# Shaping a nanobody against a cupin barrel

A loop tyrosine stands out on the target, Cupin 2 conserved barrel domain protein, because each complementarity-determining region (CDR) of the starting nanobody reaches it. A glutamate comes just before it in the chain, and strands and further loops complete the site.

Target sequence: MDITRNCSQPSTEGPGEYFTGSARIDRLFDSQDEARAAAASVTFEPGARTAWHTHPLGQRLIVTCGCGLVQREGGEIEQILAGDVVWFSPGEKHWHGTTPDKAMTHIAIQEEQDGEVVTWLEHVTDEEYDPEVES

Starting nanobody (VHH): QVQLVESGGGLVQAGGSLRLSCGASGTTVIFDPMGWYRQASGKQRELVASIMSSGPTYYADSVKGRFTISRDNAKNTVYLQMNSLKPEDTAVYYCKATLYRNFRFDNYWGQGTQVTVSS

A model of the two together, with the target as the first chain:
Amino acid sequence: MDITRNCSQPSTEGPGEYFTGSARIDRLFDSQDEARAAAASVTFEPGARTAWHTHPLGQRLIVTCGCGLVQREGGEIEQILAGDVVWFSPGEKHWHGTTPDKAMTHIAIQEEQDGEVVTWLEHVTDEEYDPEVES
Amino acid sequence: QVQLVESGGGLVQAGGSLRLSCGASGTTVIFDPMGWYRQASGKQRELVASIMSSGPTYYADSVKGRFTISRDNAKNTVYLQMNSLKPEDTAVYYCKATLYRNFRFDNYWGQGTQVTVSS
Repeated sequence: MDITRNCSQPSTEGPGEYFTGSARIDRLFDSQDEARAAAASVTFEPGARTAWHTHPLGQRLIVTCGCGLVQREGGEIEQILAGDVVWFSPGEKHWHGTTPDKAMTHIAIQEEQDGEVVTWLEHVTDEEYDPEVES
Repeated sequence: QVQLVESGGGLVQAGGSLRLSCGASGTTVIFDPMGWYRQASGKQRELVASIMSSGPTYYADSVKGRFTISRDNAKNTVYLQMNSLKPEDTAVYYCKATLYRNFRFDNYWGQGTQVTVSS
């Protein structure tokens, strides 16, 4: 039995290659023994979101604070609230983040397959993210 | 260990072109992304362009339409075609390669190559 204490590991900033805006990543656990799952708590500042991406074994989000946004390719932008659980299927192109004016925190859980965890794609443009704000 | 080697820098007149390349050695892993940063004298290092192994690219606004990034995954090499160069593009250009592992990001940097654009 291993207990990892909160605040025992440094936070990292979400790299600009994968995120628009400011995001903080707090790792929770990596794969251990035969288990393939890893998780982090990710906090998005207003306006922040991931690039479009896929996961070979899917991704689960658990919203812990605030309200955020998700979208799958070909779908509408959907709101997610604290307490919601989101499932993105294997190979499903999607993004997630928060609203233009509110912060959001979610846990992300994903699994590694043959050394692969995620395929990062293009950034979400301001027009895709908030069509009412296009100039 | 992993080593990034840049080449292709030099002195060029405004309006000219240069092609930078950066190869990764010491590993067979595919980096995601690979990209280019630059640092002008007295300024902070800034992102110029990046490219994912899957193909998508990102460009700083100051270089859009003039610079083109590409990569060869089999050779673990990234290229930057710089066209219509301006004196303000003068900087040391650094190659960066990122290894992503379940919310961990290991970054590797080259030593840099000087690009000087004369007016």

The structures, and the verdict on whether each change helps, harms or leaves binding alone, come from computation and not from measurement. Residues are numbered sequentially along each chain, without an antibody scheme. Each candidate is built from and compared with the current lead, initially the starting design.

## 1. F103I+R104F+F105L

What happens when F103I+R104F+F105L rewrites a stretch of CDR3?

The result is a large predicted loss. In the current lead, Phe103 lies across target Arg27, Ala38, Ala39, Ala40, Ala108 and Gln110. Binder Arg104 rests against target Arg27, and binder Phe105 meets target Pro15, Tyr18 and Ile25. The candidate cannot be placed reliably, and no single change can be blamed.

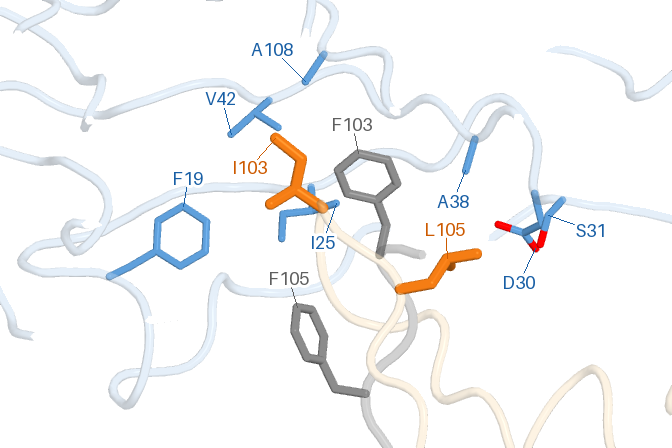
F103I and F105L, with old side chains in gray, new ones in orange, and target residues including Ile25, Ala38 and Ala108 in blue. Only one of the repeated predictions is pictured each time, with dashes for its possible hydrogen bonds; the text goes by what most predictions agree on, which may be fewer bonds.

## 2. Y58F

Does removing a CDR2 hydroxyl with Y58F matter?

Predicted binding is essentially unchanged, so the starting design stays. The ring still touches target His123 and adds target Glu17, while binder Pro56 loses target Leu121. The hydroxyl appears dispensable in this setting.

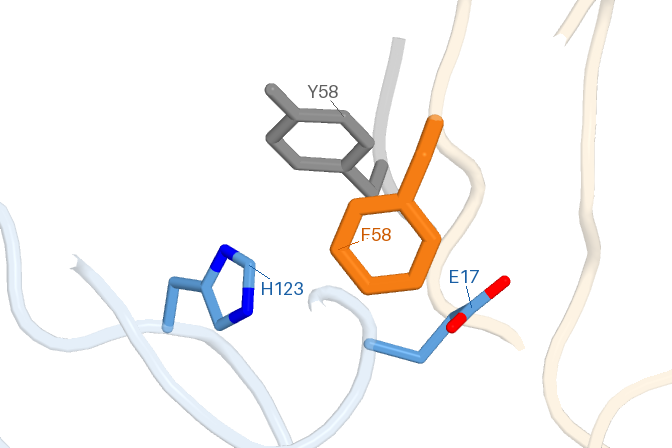
Y58F beside target Glu17 and His123.

## 3. F103A

How does F103A, which trims a CDR3 side chain to a methyl group, fare?

It is far inferior by the score, and no dependable pose emerges. The target's small strand alanines probably leave a shallow hydrophobic floor that binder Phe103 covers and an alanine cannot.

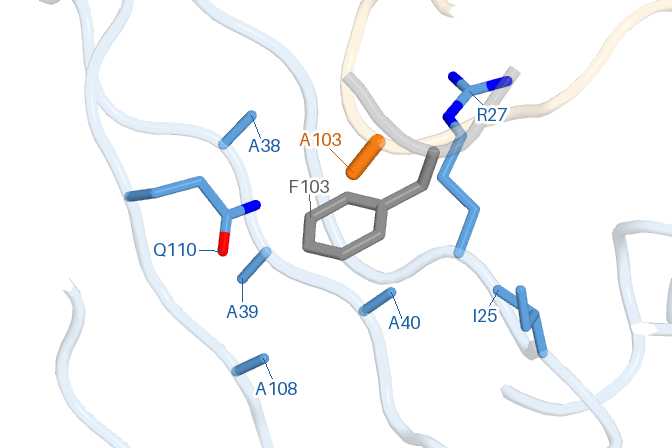
F103A with target Arg27, Ala38 to Ala40, Ala108 and Gln110.

## 4. F31P

What does F31P do in CDR1?

The calculation finds about a tie, and the change is not kept. Neither residue holds a lasting contact with the target. Elsewhere, binder Arg101 gains a salt bridge to target Glu112, binder Asn102 trades target Ala38 for Asp30, and binder Pro56 leaves target Leu121 and Glu122. These shifts may cancel out.

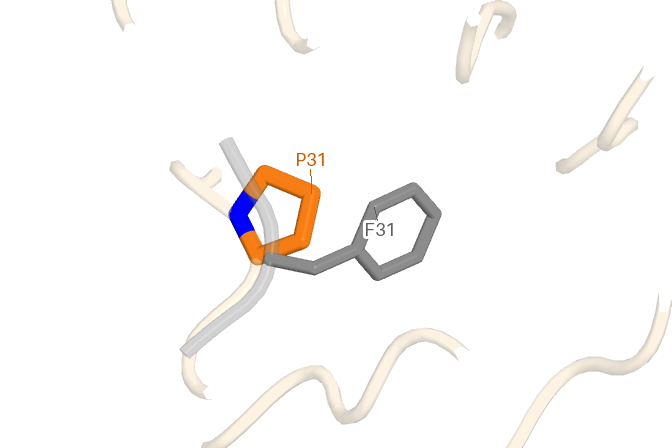
F31P, with no target residue near enough to draw.

## 5. R104N

What follows when R104N removes a positive charge from CDR3?

Predicted binding holds about level, and the current lead keeps its arginine. Asparagine still rests on target Arg27 without bringing a like charge close to it. That repulsion apparently costs little, or its relief is offset by something the contacts do not show.

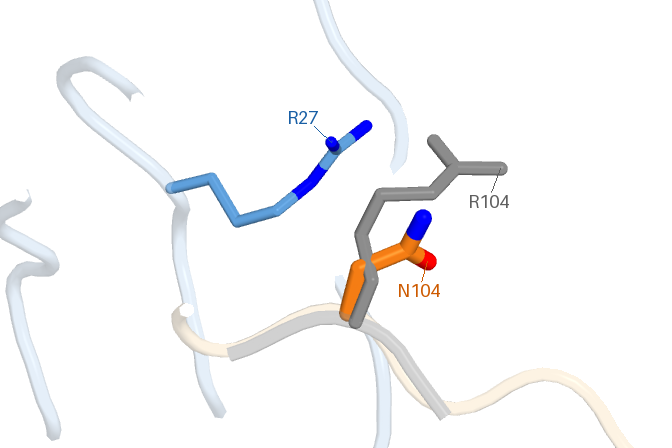
R104N next to target Arg27.

## 6. F103K

How does the target receive F103K?

The calculation strongly disfavors it and settles on no trustworthy pose. Lysine replaces a flat ring with a flexible, charged chain, which probably suits neither the target's nonpolar alanines nor its positive Arg27.

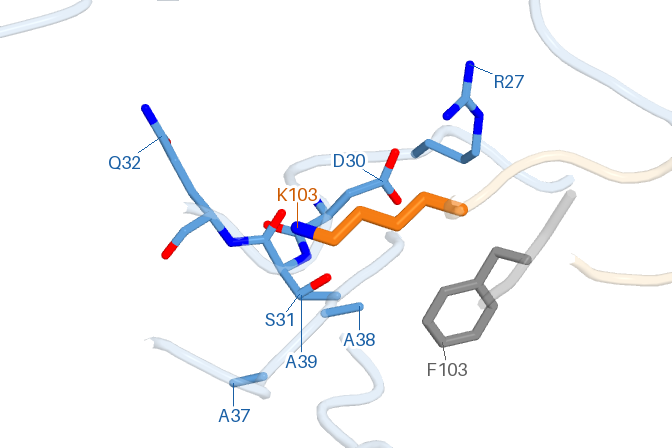
F103K laid onto the earlier design's pose, near target Arg27, Asp30, Ser31 and Ala38.

## 7. F105R

What comes of F105R, further along CDR3?

Predicted binding is sharply reduced, and the nanobody's placement becomes uncertain. Binder Phe105 sits among target Pro15, Tyr18 and Ile25, a largely nonpolar group. Arginine would likely have to shed water there with no countercharge to repay the cost.

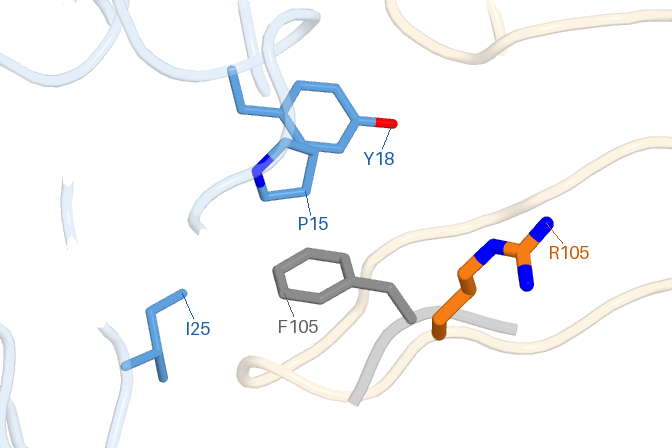
F105R among target Pro15, Tyr18 and Ile25.

## 8. S54T+Y58L+F103R

How does S54T+Y58L+F103R, spanning CDR2 and CDR3, compare?

This candidate is far inferior by the score and has no reliable pose. In the current lead, Ser54 hydrogen-bonds to the backbone of target Trp120, Tyr58 touches target His123, and Phe103 covers the alanine patch. Given the other changes at 103, losing that ring could suffice, though it is not isolated here.

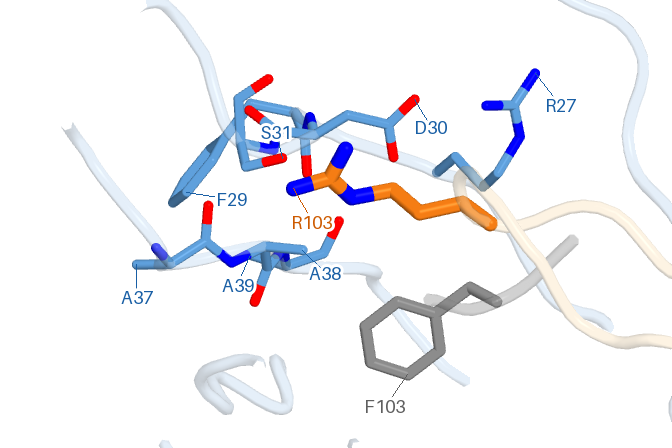
F103R laid onto the earlier design's pose, near target Arg27, Phe29, Asp30 and Ala38.

## 9. F103L

What about F103L, which keeps the position hydrophobic?

It brings a large predicted loss, with no convincing placement on the target. Hydrophobicity alone seems insufficient: branched leucine probably cannot match the broad, flat face that phenylalanine presents to the target's alanines, Arg27 and Gln110.

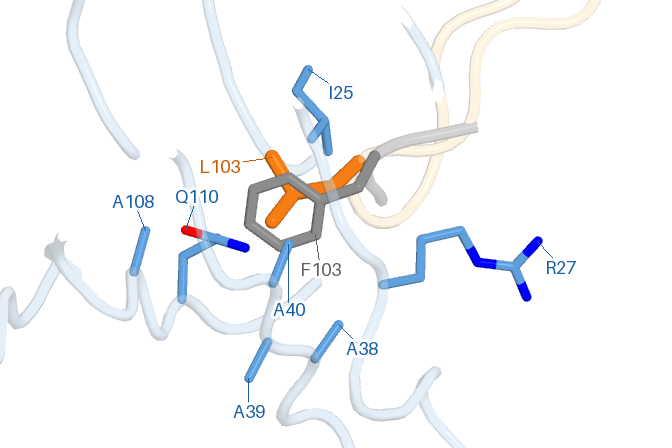
F103L with target Ile25, Arg27, Ala38 to Ala40 and Gln110.

## 10. T98I

What is the effect of T98I in CDR3?

Predicted binding is improved, and this candidate becomes the current lead. Threonine only grazes target Glu17 and Tyr18, whereas isoleucine settles against both, suggesting that the larger, nonpolar side chain fills spare room. Binder framework residue Tyr37 also gains packing against target Glu17, and binder Arg104 forms a salt bridge with target Asp30.

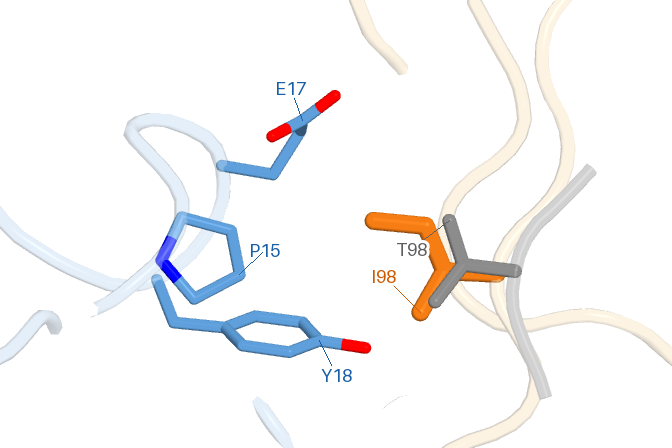
T98I beside target Pro15, Glu17 and Tyr18.

## 11. I30R

Where does I30R, in CDR1, leave the design?

It falls far behind by the score and is dropped. Binder Ile30 has no consistent target contact in the current lead, and the arginine version cannot be positioned with confidence. The contacts do not explain this loss.

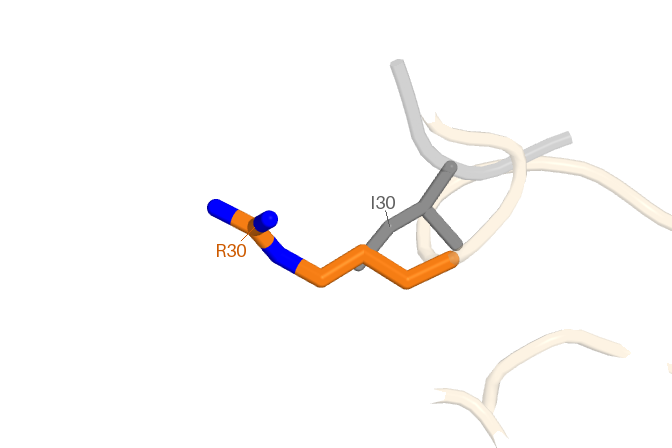
I30R laid onto the earlier design's pose, with no target residue close enough to show.

## 12. D32S+Y100R+R104T

What does D32S+Y100R+R104T do across CDR1 and CDR3?

It gives a predicted loss, so the current lead stands. Binder Ser32 keeps the backbone hydrogen bond to target Tyr18. Binder Arg100 touches target Val118 and bonds to its backbone, but lacks the tyrosine's packing against target Tyr18 and Val117 and its hydrogen bond to Gln110. Binder Thr104 hydrogen-bonds to target Arg27, while the salt bridge to Asp30 disappears. The new bonds may not repay what is lost, but the changes cannot be judged separately.

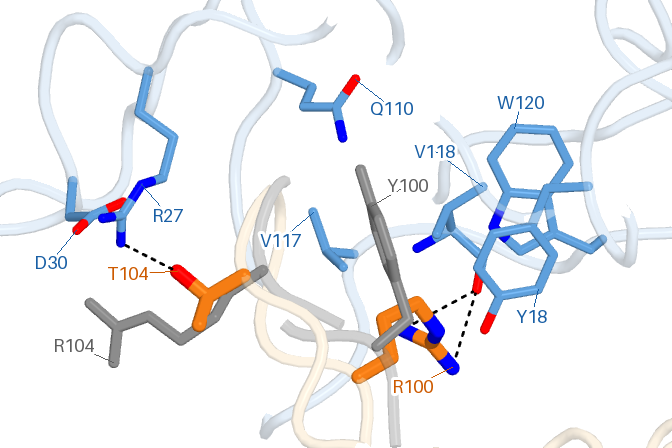
Y100R and R104T with target Tyr18, Arg27, Asp30, Gln110 and Val118.

## 13. V29F+M52Y+S54G

How does V29F+M52Y+S54G play out in CDR1 and CDR2?

The calculation favors it, and all three changes join T98I in the current lead. Binder Phe29 reaches target Glu112 and Gly115, where valine had no lasting contact. Binder Tyr52 keeps methionine's contact with target Trp120 and exchanges Tyr18 for Glu17, touching it and hydrogen-bonding to its backbone. Binder Gly54 gives up serine's bond to the target Trp120 backbone.

Elsewhere, binder Tyr58 switches from packing to hydrogen bonding with target His123. Binder Arg101 bonds to target Ser31, binder Asn102 meets target Asp30, and binder Tyr37 lets go of target Glu17. The reach of the new rings may help, but the credit belongs to the set.

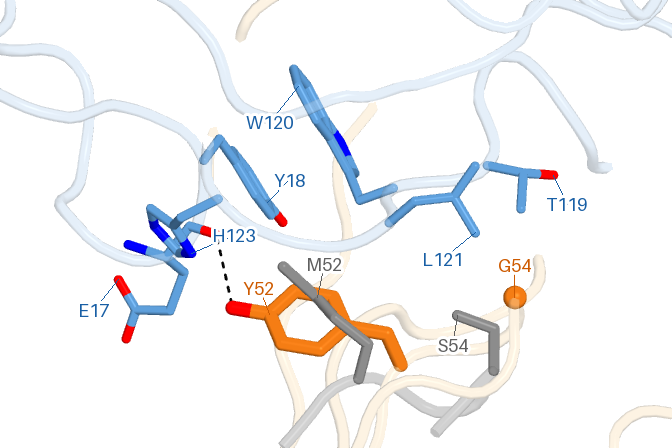
M52Y and S54G near target Glu17, Tyr18, Thr119, Trp120 and Leu121.

## 14. F31L

What happens with F31L in CDR1?

It yields a predicted gain and is carried into the current lead. Neither phenylalanine nor leucine steadily touches the target, so the contacts offer no explanation. An indirect effect on loop shape is possible, although proline here made no clear difference in the starting design.

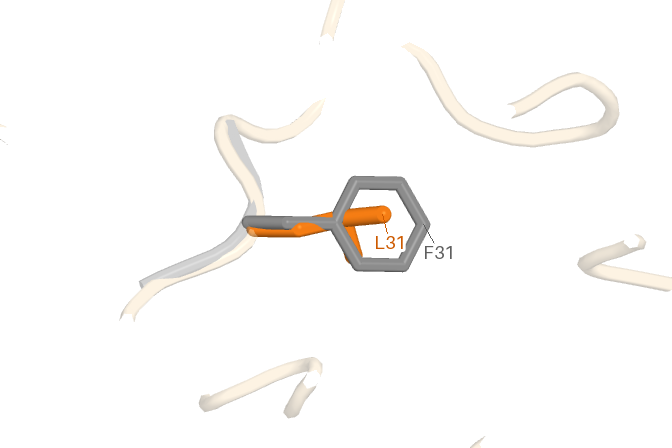
F31L, with no target residue within drawing range.

## 15. P56G

How does CDR2 respond to P56G?

Predicted binding is greatly reduced, and proline stays. Binder Pro56 leans on target Leu121 and Glu122, whereas glycine keeps no regular contact. A new hydrogen bond from binder Asp32 to the target Trp120 backbone does not compensate. Proline probably supplies both packing surface and stiffness to a loop that already has glycine at 54.

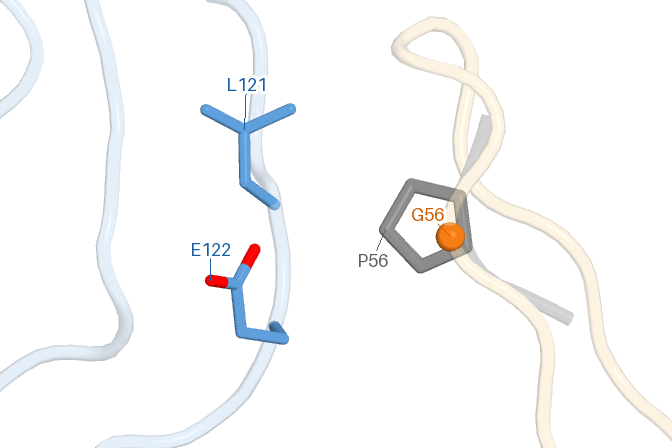
P56G beside target Leu121 and Glu122.

## 16. D32R

What does reversing a CDR1 charge with D32R bring?

The candidate is heavily disfavored by the calculation and lacks a credible pose. Binder Asp32 bonds to target Tyr18 through its own backbone, as serine also did. Since that bond needs no particular side chain, arginine's bulk or charge is the likelier problem.

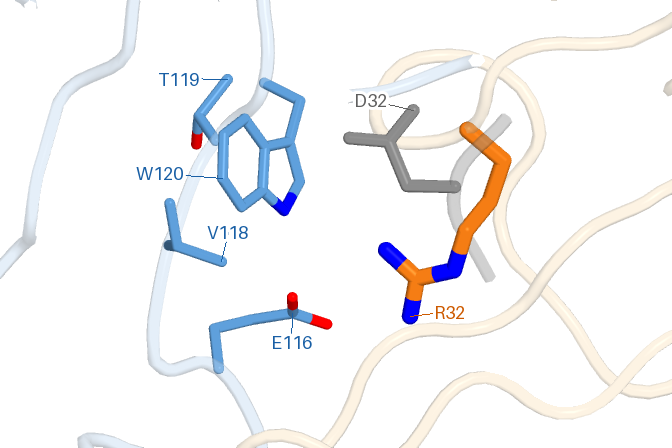
D32R near target Glu116, Val118, Thr119 and Trp120.

## 17. F103G

What results when F103G removes the side chain altogether?

A large predicted loss follows. Glycine makes a backbone hydrogen bond to target Thr12 but none of the ring's contacts around the alanine patch. Binder Tyr100 also loses its bond to target Gln110, and binder Asn102 its bonds to target Ser31. The ring may therefore help seat the surrounding CDR3.

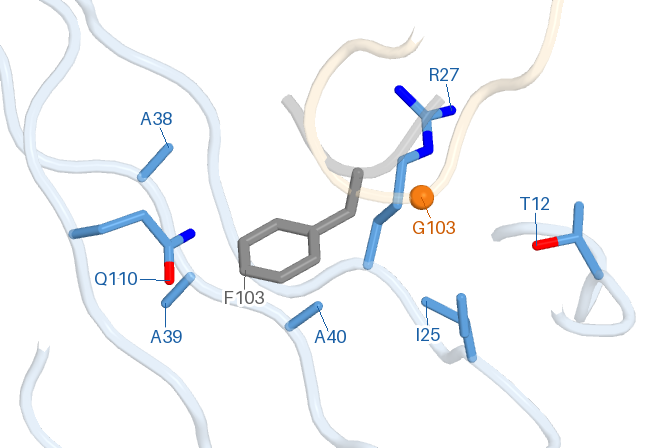
F103G with target Thr12, Arg27, Ala38 to Ala40 and Gln110.

## 18. R104F

How does R104F do on its own?

It is far inferior by the score, leaving the current lead in place. Phenylalanine still lies against target Arg27 but cannot form the salt bridge with Asp30. Binder Asn102 gains target Ala38 and binder Phe103 gains target Ile25. However, binder Ile30 and Asn102 lose bonds to the backbones of target Gly115 and Ser31, respectively, and binder Tyr52 loses packing against target Glu17.

Asparagine was tolerated here before the salt bridge appeared, so the cost may reflect that newer pairing, an awkward fit for the ring, or both.

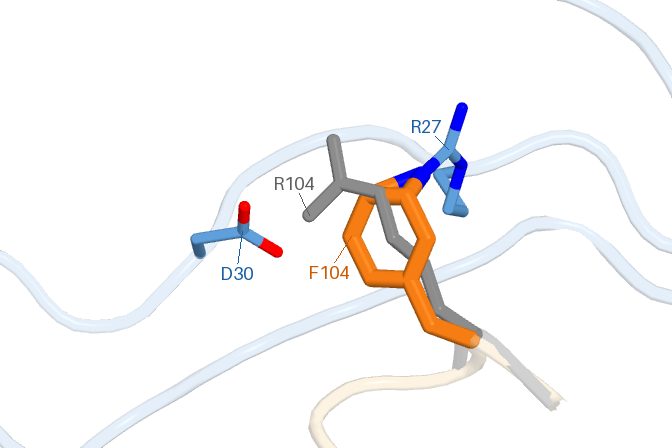
R104F beside target Arg27 and Asp30.

## What this target wants from a binder

The best design is candidate 14, carrying V29F+F31L+M52Y+S54G+T98I. It is far superior to the start by the score, and its interface is modelled with confidence.

Final sequence: QVQLVESGGGLVQAGGSLRLSCGASGTTFILDPMGWYRQASGKQRELVASIYSGGPTYYADSVKGRFTISRDNAKNTVYLQMNSLKPEDTAVYYCKAILYRNFRFDNYWGQGTQVTVSS

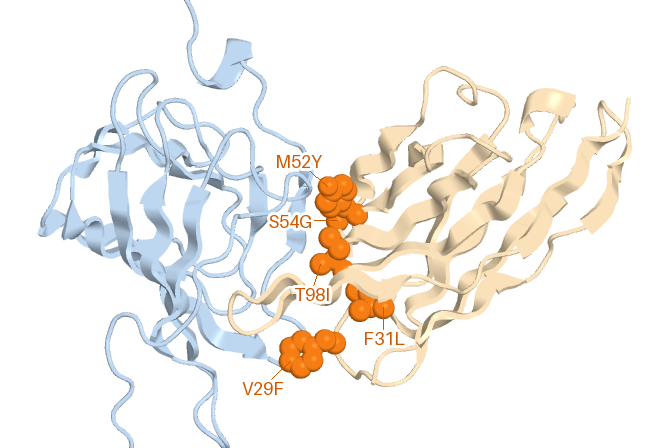
The whole final complex, with the target in pale blue, the binder in pale orange, and side chains that differ from the start as orange spheres.

The predictions most clearly favor an aromatic CDR3. Binder Phe103 covers the target's strand alanines, and every replacement tried, whether small, aliphatic or charged, comes with a large predicted loss. Binder Phe105 suits the nonpolar patch of target Pro15, Tyr18 and Ile25, and isoleucine is preferred to threonine at binder position 98. Binder Tyr100 seems worth keeping, though it was changed only in combination.

Around these, the favored model pairs binder Lys96, Arg101 and Arg104 with target Glu17, Glu112 and Asp30, respectively; of these positive residues, only Arg104 was varied. The predictions also favor binder Pro56 against target Leu121 and Glu122, leucine at binder position 31, and binder Phe29, Tyr52 and Gly54 as a set. In the binder, they argue against giving up the ring at 103, arginine at 30, 32 or 105, glycine at 56, and phenylalanine at 104.